Changes to an antibody Fv modelled against a PqqD family protein

The target, a PqqD family protein from the Terrabacteria group (possibly one domain of it), had this sequence: MKIKEGFLLRKMDGMGVVAPVGKASERFNGMATLNETGILLWETMQRETSRQGLIQALLAAYEVSEERAAQDVDAFLHKAREAGLVEE

The starting binder, an antibody Fv, had these heavy and light variable domains: VH: QVQLQESGPGLVKPSETLSVTCTVSGGSLLIYGYASGWIRQPPGKGLEWIGSIDHSRSTNYNPSLKSRVTISVDTSKNQFSLKLSSVTAADTAVYYCARARNLKNIDDPNRSTLYFEHWGQGTLVTVSS VL: DIQMTQSPSTLSASVGDSVTITCRASQSISDYLAWYQQKPGKAPKLLIYKASNLASGVPSRFSGSGSGTEFTLTISSLQPDDFATYYCQQSWDSPVTFGQGTKLEIK

This is the structural model for those sequences.
Amino acid sequence: MKIKEGFLLRKMDGMGVVAPVGKASERFNGMATLNETGILLWETMQRETSRQGLIQALLAAYEVSEERAAQDVDAFLHKAREAGLVEE
Amino acid sequence: QVQLQESGPGLVKPSETLSVTCTVSGGSLLIYGYASGWIRQPPGKGLEWIGSIDHSRSTNYNPSLKSRVTISVDTSKNQFSLKLSSVTAADTAVYYCARARNLKNIDDPNRSTLYFEHWGQGTLVTVSS
Amino acid sequence: DIQMTQSPSTLSASVGDSVTITCRASQSISDYLAWYQQKPGKAPKLLIYKASNLASGVPSRFSGSGSGTEFTLTISSLQPDDFATYYCQQSWDSPVTFGQGTKLEIK
Repeated sequence: MKIKEGFLLRKMDGMGVVAPVGKASERFNGMATLNETGILLWETMQRETSRQGLIQALLAAYEVSEERAAQDVDAFLHKAREAGLVEE
Repeated sequence: QVQLQESGPGLVKPSETLSVTCTVSGGSLLIYGYASGWIRQPPGKGLEWIGSIDHSRSTNYNPSLKSRVTISVDTSKNQFSLKLSSVTAADTAVYYCARARNLKNIDDPNRSTLYFEHWGQGTLVTVSS
Repeated sequence: DIQMTQSPSTLSASVGDSVTITCRASQSISDYLAWYQQKPGKAPKLLIYKASNLASGVPSRFSGSGSGTEFTLTISSLQPDDFATYYCQQSWDSPVTFGQGTKLEIK
């Protein structure tokens, strides 16, 4: 799975703003915000990856339990799928 | 496998700028969960942290060096550098570059577990007239 | 700044002994503590991270314990290769600070 093409991430002060560009702007209105862990997961999903790959990315960057990392990954994936941003 | 090597002039005149470069092999700079740091050790004395630069290019400097410090990264050469301005004899030391694990607390990202996993061999810089 | 105070300053022991080095923080640092070994003319080497975790490639005769303000490094079955100076280091608050060091001399 990965993030669909046509979105720009801008980072500022530990936050990320994602907006559609080009043809994606015809289907997606507005912008989304990402916290610091969301930025990492978004960037990891710029290439083909798995749920476990996302969990490992959090474990490599943060002091966090595997259980908590899985919860954060699942919450992120739920929101991204709900917004239609994920290419399975 | 990650290896670090310091390079730069071993002698610097008082009031001038000390400059040391760290070349990294076997790993990339600016990776999540890592930082690049500088530590110094005056002859016969203990270790003093100078500062670090994290994956987002955010710098953190020891206040005792009174903003004389600049740490920078050149990703094209896989290098990071230290500049220390207005040096005196008190700045004579072995200068180490190091690669640190930098594990941010997920509930308080301003707090990190930071420990220096890989060190260069050190380079002596003498400040003398 | 968080001051890290090590004791003793110098320690002499025989091969086969067990020794303990203490590091005290001027305020609670949770488990944000590391231990390093430094031999003359060499860079420091990481031994312990997060107070009690053994770094890769470090012999199991090294162990760390403690949390809050008081920490110990224990070396059981002391070997000749363990002659070195040992430093603790906190990362709870900036600036990162090191203890003043403990010199271990082997008889």

Residues are numbered sequentially along each chain, and binder residues are marked heavy or light. All structures were predicted, and every verdict on binding was computed from those models rather than measured.

The site centred on a target loop, Tyr62, Glu63 and Val64, flanked by helical residues including Glu36, Thr37, Leu40, Ala60, Ala61, Arg68 and Asp72. CDR-H3 supplied most of the starting contacts. Within it, heavy Lys104 formed a salt bridge with the target's Glu36 and a backbone hydrogen bond with its Glu63, while heavy Asp107 paired with its Arg68. Each mutant was made from the best design so far, the working design, and compared with it.

1. For the heavy G33A mutant, the interface was predicted to bind worse. Heavy Gly33, in CDR-H1, had only grazed the target's Ala60 and Ala61, and the mutant could not be placed with confidence. Glycine allows close approach and unusual backbone angles, so even an added methyl group may have disturbed the fit. Glycine was retained.

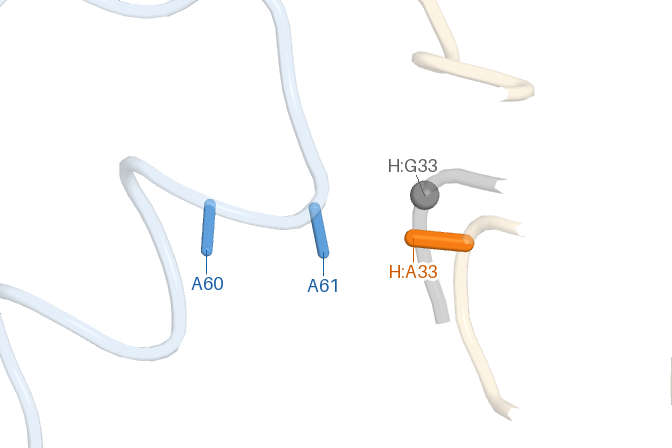
Heavy G33A beside the target's Ala60 and Ala61, with the old side chain in gray, the new one in orange and target residues in blue. These views use one predicted model apiece and draw its polar contacts as dashes; the discussion ignores those that don't recur across predictions.

2. The mutant combining heavy I106L with light K50L was expected to show far weaker binding. Heavy Ile106, in CDR-H3, had packed against the target's Thr37, Tyr62 and Val64, and light Lys50, in CDR-L2, had formed a salt bridge with its Glu63. No reliable pose emerged. One change moved a branch point and the other removed a charge, but their effects could not be separated. Both were discarded.

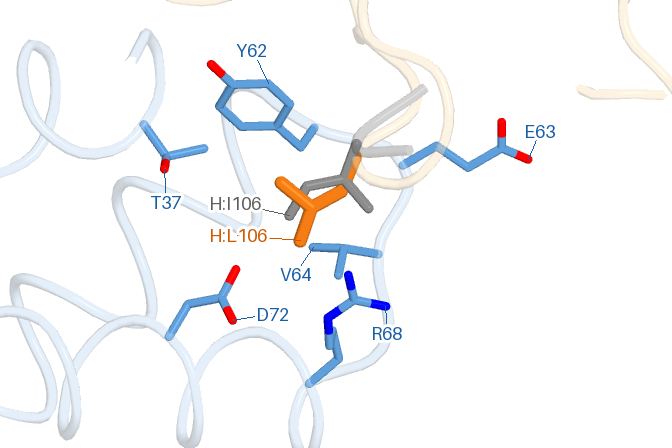
Heavy I106L among the target's Thr37, Tyr62, Glu63, Val64, Arg68 and Asp72.

3. The heavy L103T mutant was predicted to lose affinity. Heavy Leu103, in CDR-H3, had rested on the target's Ala61 and Tyr62. Threonine is shorter and more polar and may have covered this surface less well, although the model was too uncertain to show its contacts. Leucine stayed.

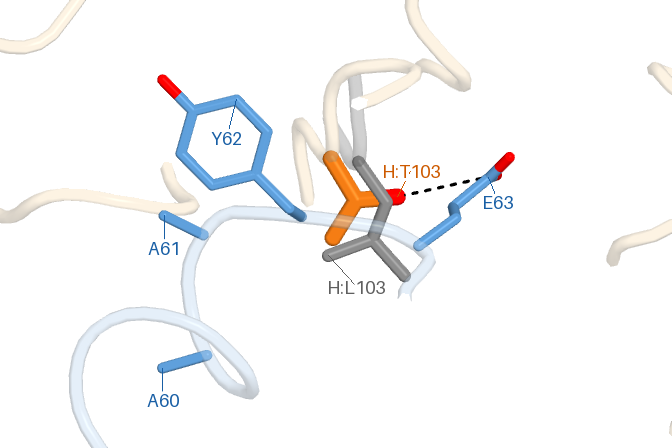
Heavy L103T near the target's Ala60, Ala61, Tyr62 and Glu63.

4. With the change heavy I106P, the binder was computed to hold the target less strongly. No dependable arrangement replaced the packing of isoleucine on the target's Thr37, Tyr62 and Val64. Proline has little reach, restricts the backbone and lacks an amide hydrogen, any of which could have hindered the loop. The change was dropped.

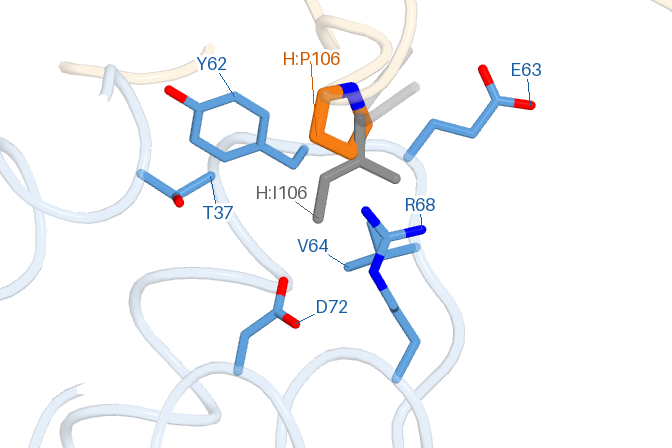
Heavy I106P with the target's Thr37, Tyr62, Glu63, Val64, Arg68 and Asp72.

5. For the mutant carrying heavy R101N and light K50P, the modelled interface bound far worse. Heavy Arg101, in CDR-H3, had donated a hydrogen bond to the backbone of the target's Ala60, and light Lys50 had paired with its Glu63. The mutant's position on the target was unresolved. Two long, positive side chains had been removed together, so neither loss could be blamed alone, and both residues were restored.

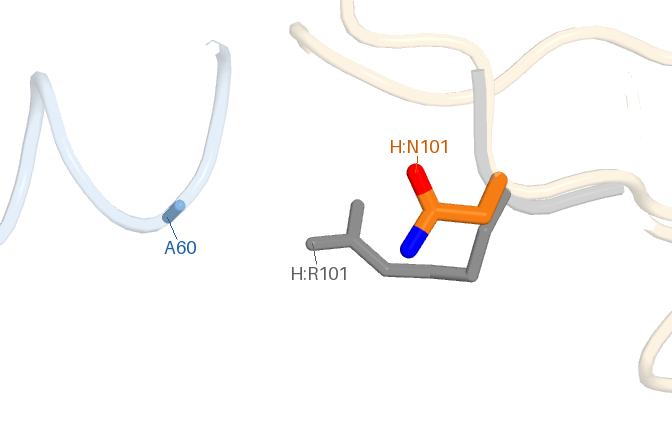
Heavy R101N near the target's Ala60, with the mutant laid onto the earlier design's pose.

6. The heavy I106Y mutant was expected to show stronger binding than the working design. Tyrosine preserved the packing of isoleucine on the target's Thr37, Tyr62 and Val64, extended it to Arg68 and Asp72, and formed a hydrogen bond with Asp72. The likely advantage was a ring that covered the nonpolar patch while carrying a hydroxyl group out to its charged edge. This mutant became the working design.

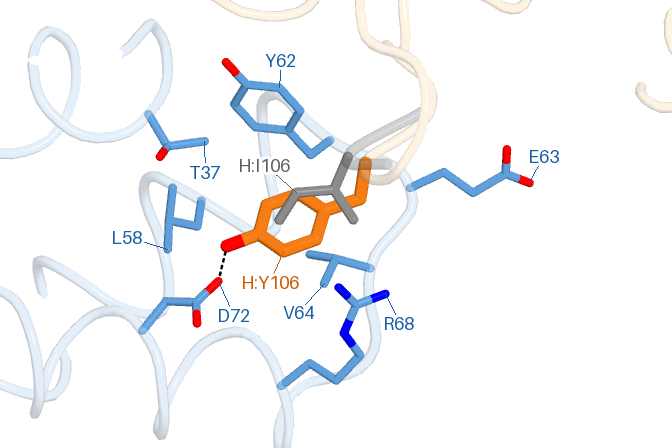
Heavy I106Y among the target's Thr37, Leu58, Tyr62, Glu63, Val64, Arg68 and Asp72.

7. The heavy T113R mutant was predicted to gain affinity. Heavy Thr113, in CDR-H3, had been hydrogen-bonded to the target's Glu63 at the start but made only glancing contact in the working design. Arginine lay against that glutamate and formed a salt bridge with it. The renewed polar contact apparently outweighed the loss of packing by heavy Leu103 on the target's Tyr62 and by light Lys50 on its Glu63. Arginine was carried forward.

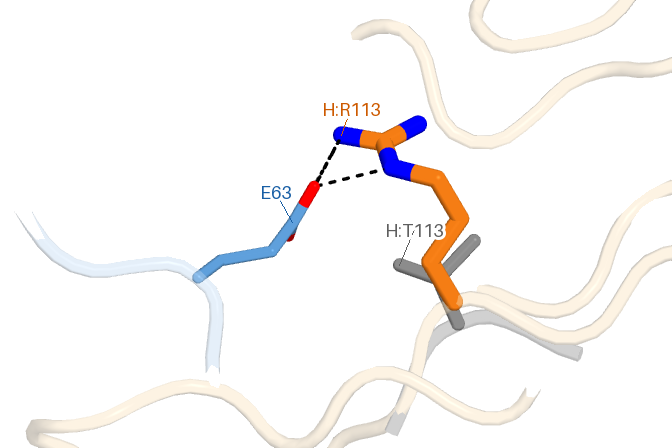
Heavy T113R beside the target's Glu63.

8. With heavy R113N, the binder was computed to bind about as strongly as before. Asparagine replaced the salt bridge to the target's Glu63 with a hydrogen bond, and heavy Leu103 slipped off the target's Ala61. A neutral donor thus seemed able to serve the carboxylate about as well as a positive charge. With nothing gained, the working design kept arginine.

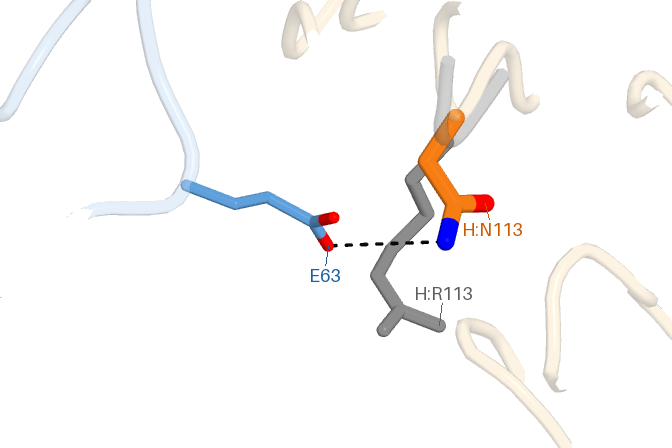
Heavy R113N beside the target's Glu63.

9. For the heavy R113F mutant, the interface was predicted to bind worse. Phenylalanine scarcely met the target's Glu63, and the salt bridge disappeared. Light Lys50 regained its packing on that glutamate, but heavy Leu103 left it, and heavy Tyr32 left the target's Ala61. Because the phenyl ring cannot donate a conventional hydrogen bond, the result suggested that this position needed polar chemistry more than bulk. The change was not kept.

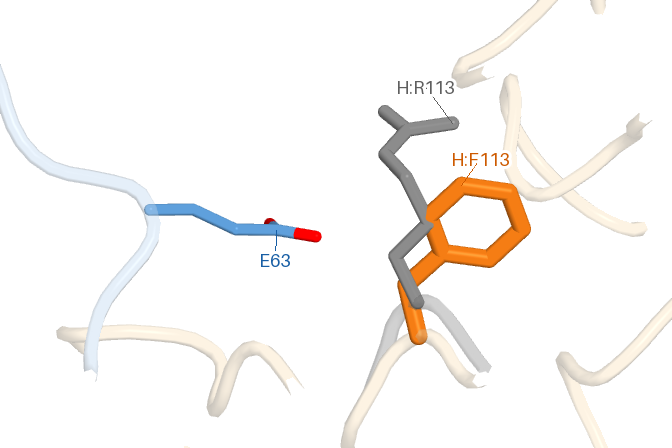
Heavy R113F beside the target's Glu63.

10. The heavy Y32R mutant was expected to show binding on a par with the working design. Heavy Tyr32, in CDR-H1, had packed on the target's Leu40 and Ala61 and hydrogen-bonded to its Glu43. Arginine kept the packing, presumably through its aliphatic stem, but lacked the hydrogen bond, while heavy Leu103 returned to the target's Tyr62. Neither the ring nor the bond to Glu43 appeared essential. Tyrosine remained in the working design.

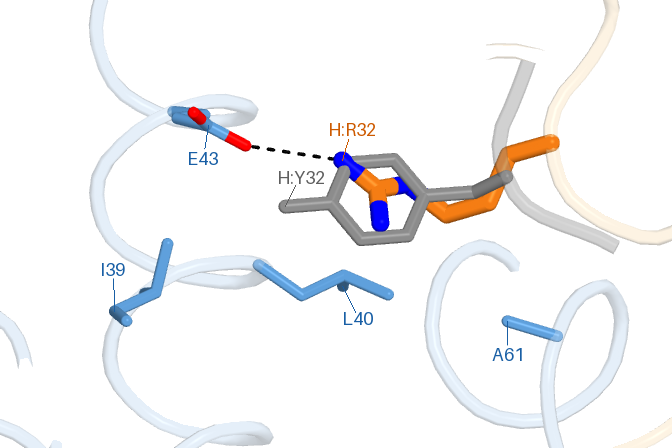
Heavy Y32R near the target's Ile39, Leu40, Glu43 and Ala61.

11. The heavy Y106H mutant was predicted to lose a great deal of affinity. Tyrosine had spanned the target from Thr37, Tyr62 and Val64 to Arg68 and Asp72, whereas histidine yielded no trustworthy model of the complex. Its smaller, more polar ring may have been unable to cover the patch and reach the aspartate, so aromatic character alone seemed insufficient. Tyrosine was retained.

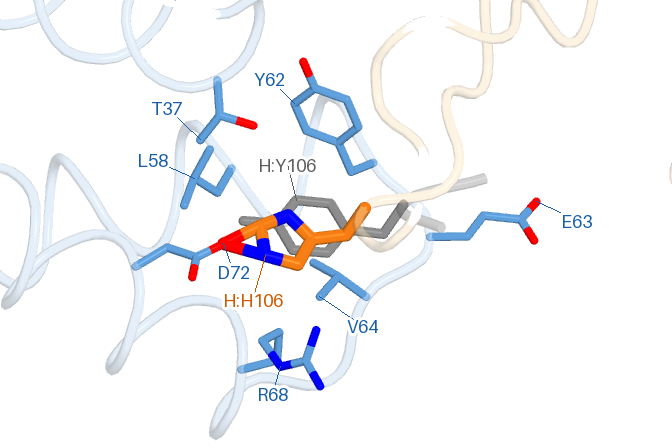
Heavy Y106H with the target's Thr37, Leu58, Tyr62, Glu63, Val64, Arg68 and Asp72.

12. With heavy L103R and heavy Y106I together, the binder was computed to bind much less strongly. Where leucine had packed on the target's Ala61 and Glu63, heavy Arg103 packed on Tyr62, formed a salt bridge with Glu63 and hydrogen-bonded to the backbone of Leu59 and Tyr62. Heavy Ile106 kept most of the tyrosine's packing and made a backbone hydrogen bond with the target's Glu63, but lost all contact with its Asp72. Heavy Tyr32 also left the target's Ala61. Removing heavy Tyr106 probably contributed, given its earlier benefit, but the arginine's share was unknown, and its new bonds did not rescue the pair. Neither change was kept.

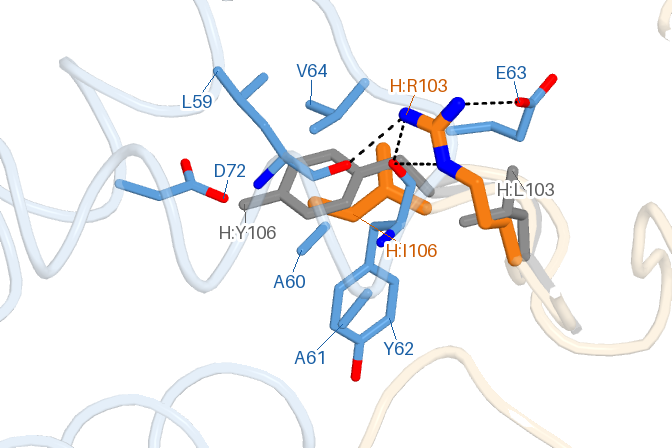
Heavy L103R and Y106I with the target's Leu59 to Val64 and Asp72.

13. For the heavy N102D mutant, the modelled interface bound essentially no differently. Asparagine and aspartate at this CDR-H3 position both merely brushed the target's Ala61, which may explain why the added charge mattered little. Heavy Lys104 lost its salt bridge to the target's Glu36 without an evident penalty. The working design was unchanged.

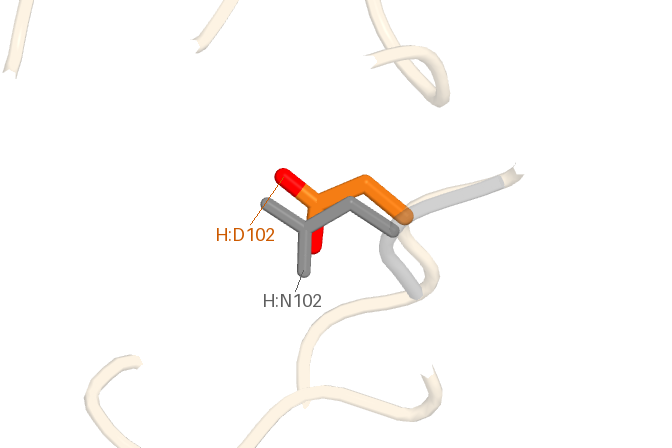
Heavy N102D, with no target residue close enough to be drawn.

14. The heavy G33S mutant was expected to show weaker binding. Where glycine had made only faint contact, serine hydrogen-bonded to the backbone of the target's Ala60. However, heavy Arg101 lost its own bond to that backbone, and heavy Tyr32 lost its packing on the target's Ala61. Taken with the alanine result, this suggested that even a small side chain here unsettled its neighbours. Glycine again stayed.

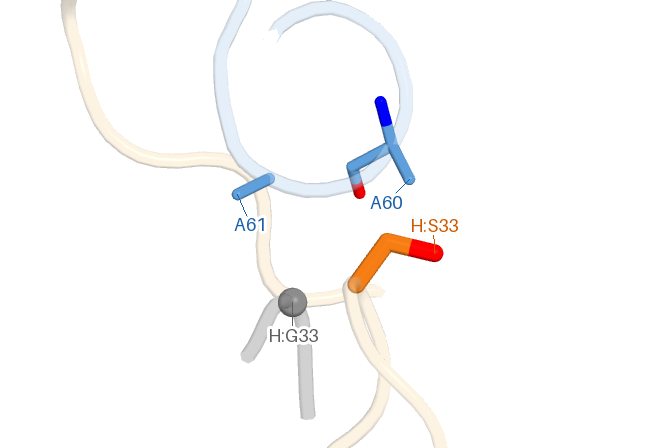
Heavy G33S beside the target's Ala60 and Ala61.

15. The mutant combining heavy Y32V with heavy N102H was predicted to gain affinity. Valine gave up the tyrosine's hydrogen bond to the target's Glu43 but packed on its Ala60 as well as Leu40 and Ala61. Histidine lightly touched the target's Ala60 and Ala61, where asparagine had brushed only Ala61. A compact nonpolar group may have suited this alanine-rich helix surface, but neither change was tested alone, so the credit belonged to the pair. Both entered the working design.

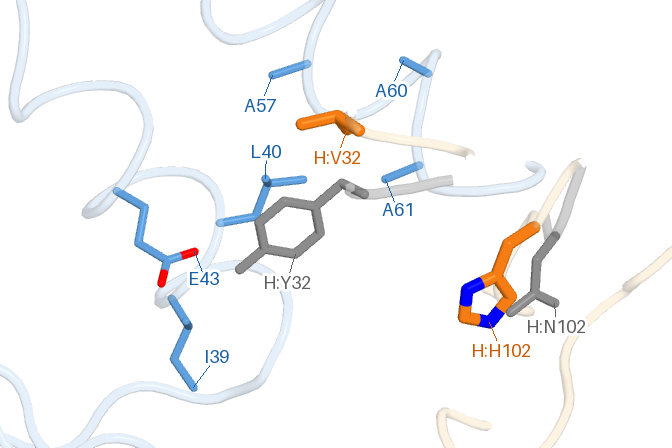
Heavy Y32V and N102H with the target's Ile39, Leu40, Glu43, Ala57, Ala60 and Ala61.

16. With heavy Y106L, the binder was computed to hold the target less strongly. Leucine still packed on the target's Tyr62, Val64 and Arg68, but lost Thr37 and Asp72, including the hydrogen bond. Nonpolar bulk evidently recovered only part of what tyrosine supplied. The change was discarded.

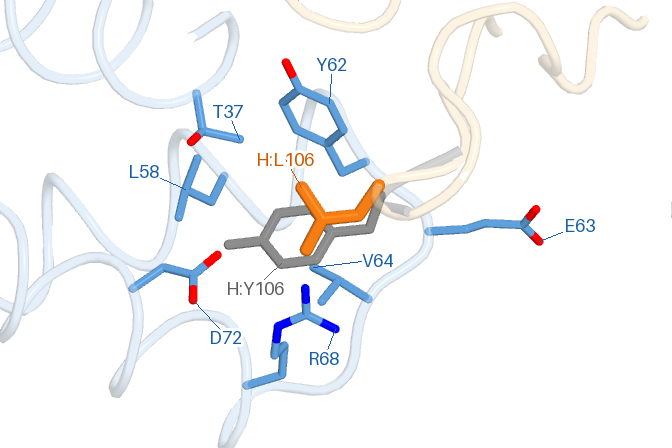
Heavy Y106L among the target's Thr37, Leu58, Tyr62, Glu63, Val64, Arg68 and Asp72.

The best design overall was mutant 15, carrying heavy Y32V, N102H, I106Y and T113R with an unchanged light chain. It was predicted to bind far better than the starting Fv, although its modelled interface was only moderately confident.

Its sequences were: VH: QVQLQESGPGLVKPSETLSVTCTVSGGSLLIVGYASGWIRQPPGKGLEWIGSIDHSRSTNYNPSLKSRVTISVDTSKNQFSLKLSSVTAADTAVYYCARARHLKNYDDPNRSRLYFEHWGQGTLVTVSS VL: DIQMTQSPSTLSASVGDSVTITCRASQSISDYLAWYQQKPGKAPKLLIYKASNLASGVPSRFSGSGSGTEFTLTISSLQPDDFATYYCQQSWDSPVTFGQGTKLEIK

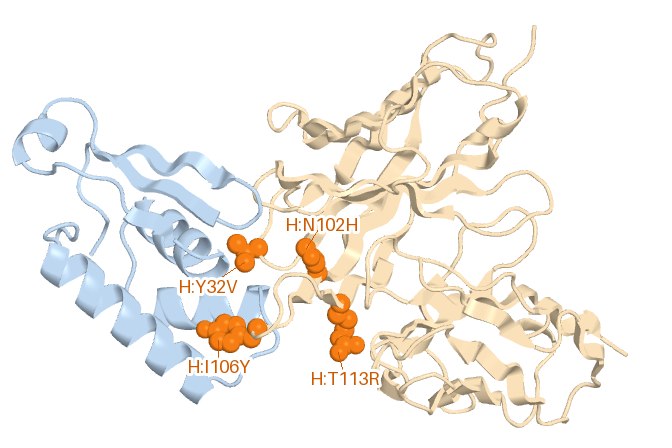
The whole final complex, with the target in pale blue, the binder in pale orange and the side chains that differ from the start as orange spheres.

The predictions favoured a binder that gripped the target's Tyr62 to Val64 loop and both its flanks. The clearest preference was for tyrosine at heavy 106, covering the target's Thr37, Tyr62 and Val64 and hydrogen-bonding to its Asp72. The target's Glu63 favoured a donor able to reach it from heavy 113, either arginine or asparagine, and in the final model it also accepted a hydrogen bond from light Tyr32 in CDR-L1. The surface formed by the target's Leu40, Ala60 and Ala61 suited nonpolar packing from heavy 32, best supplied by valine in company with heavy His102. Heavy Leu103 added packing on the target loop, while heavy Lys104 and Asp107, never varied, complemented the target's Glu36 and Arg68.

The predictions disfavoured even small side chains at heavy 33, threonine at heavy 103, shorter residues at heavy 106 and phenylalanine at heavy 113. They also argued for caution in replacing heavy Arg101 or light Lys50, though these were changed only in pairs. A new hydrogen bond or salt bridge did not by itself ensure better predicted binding, and the favoured changes were those that added contact while keeping most of the existing packing.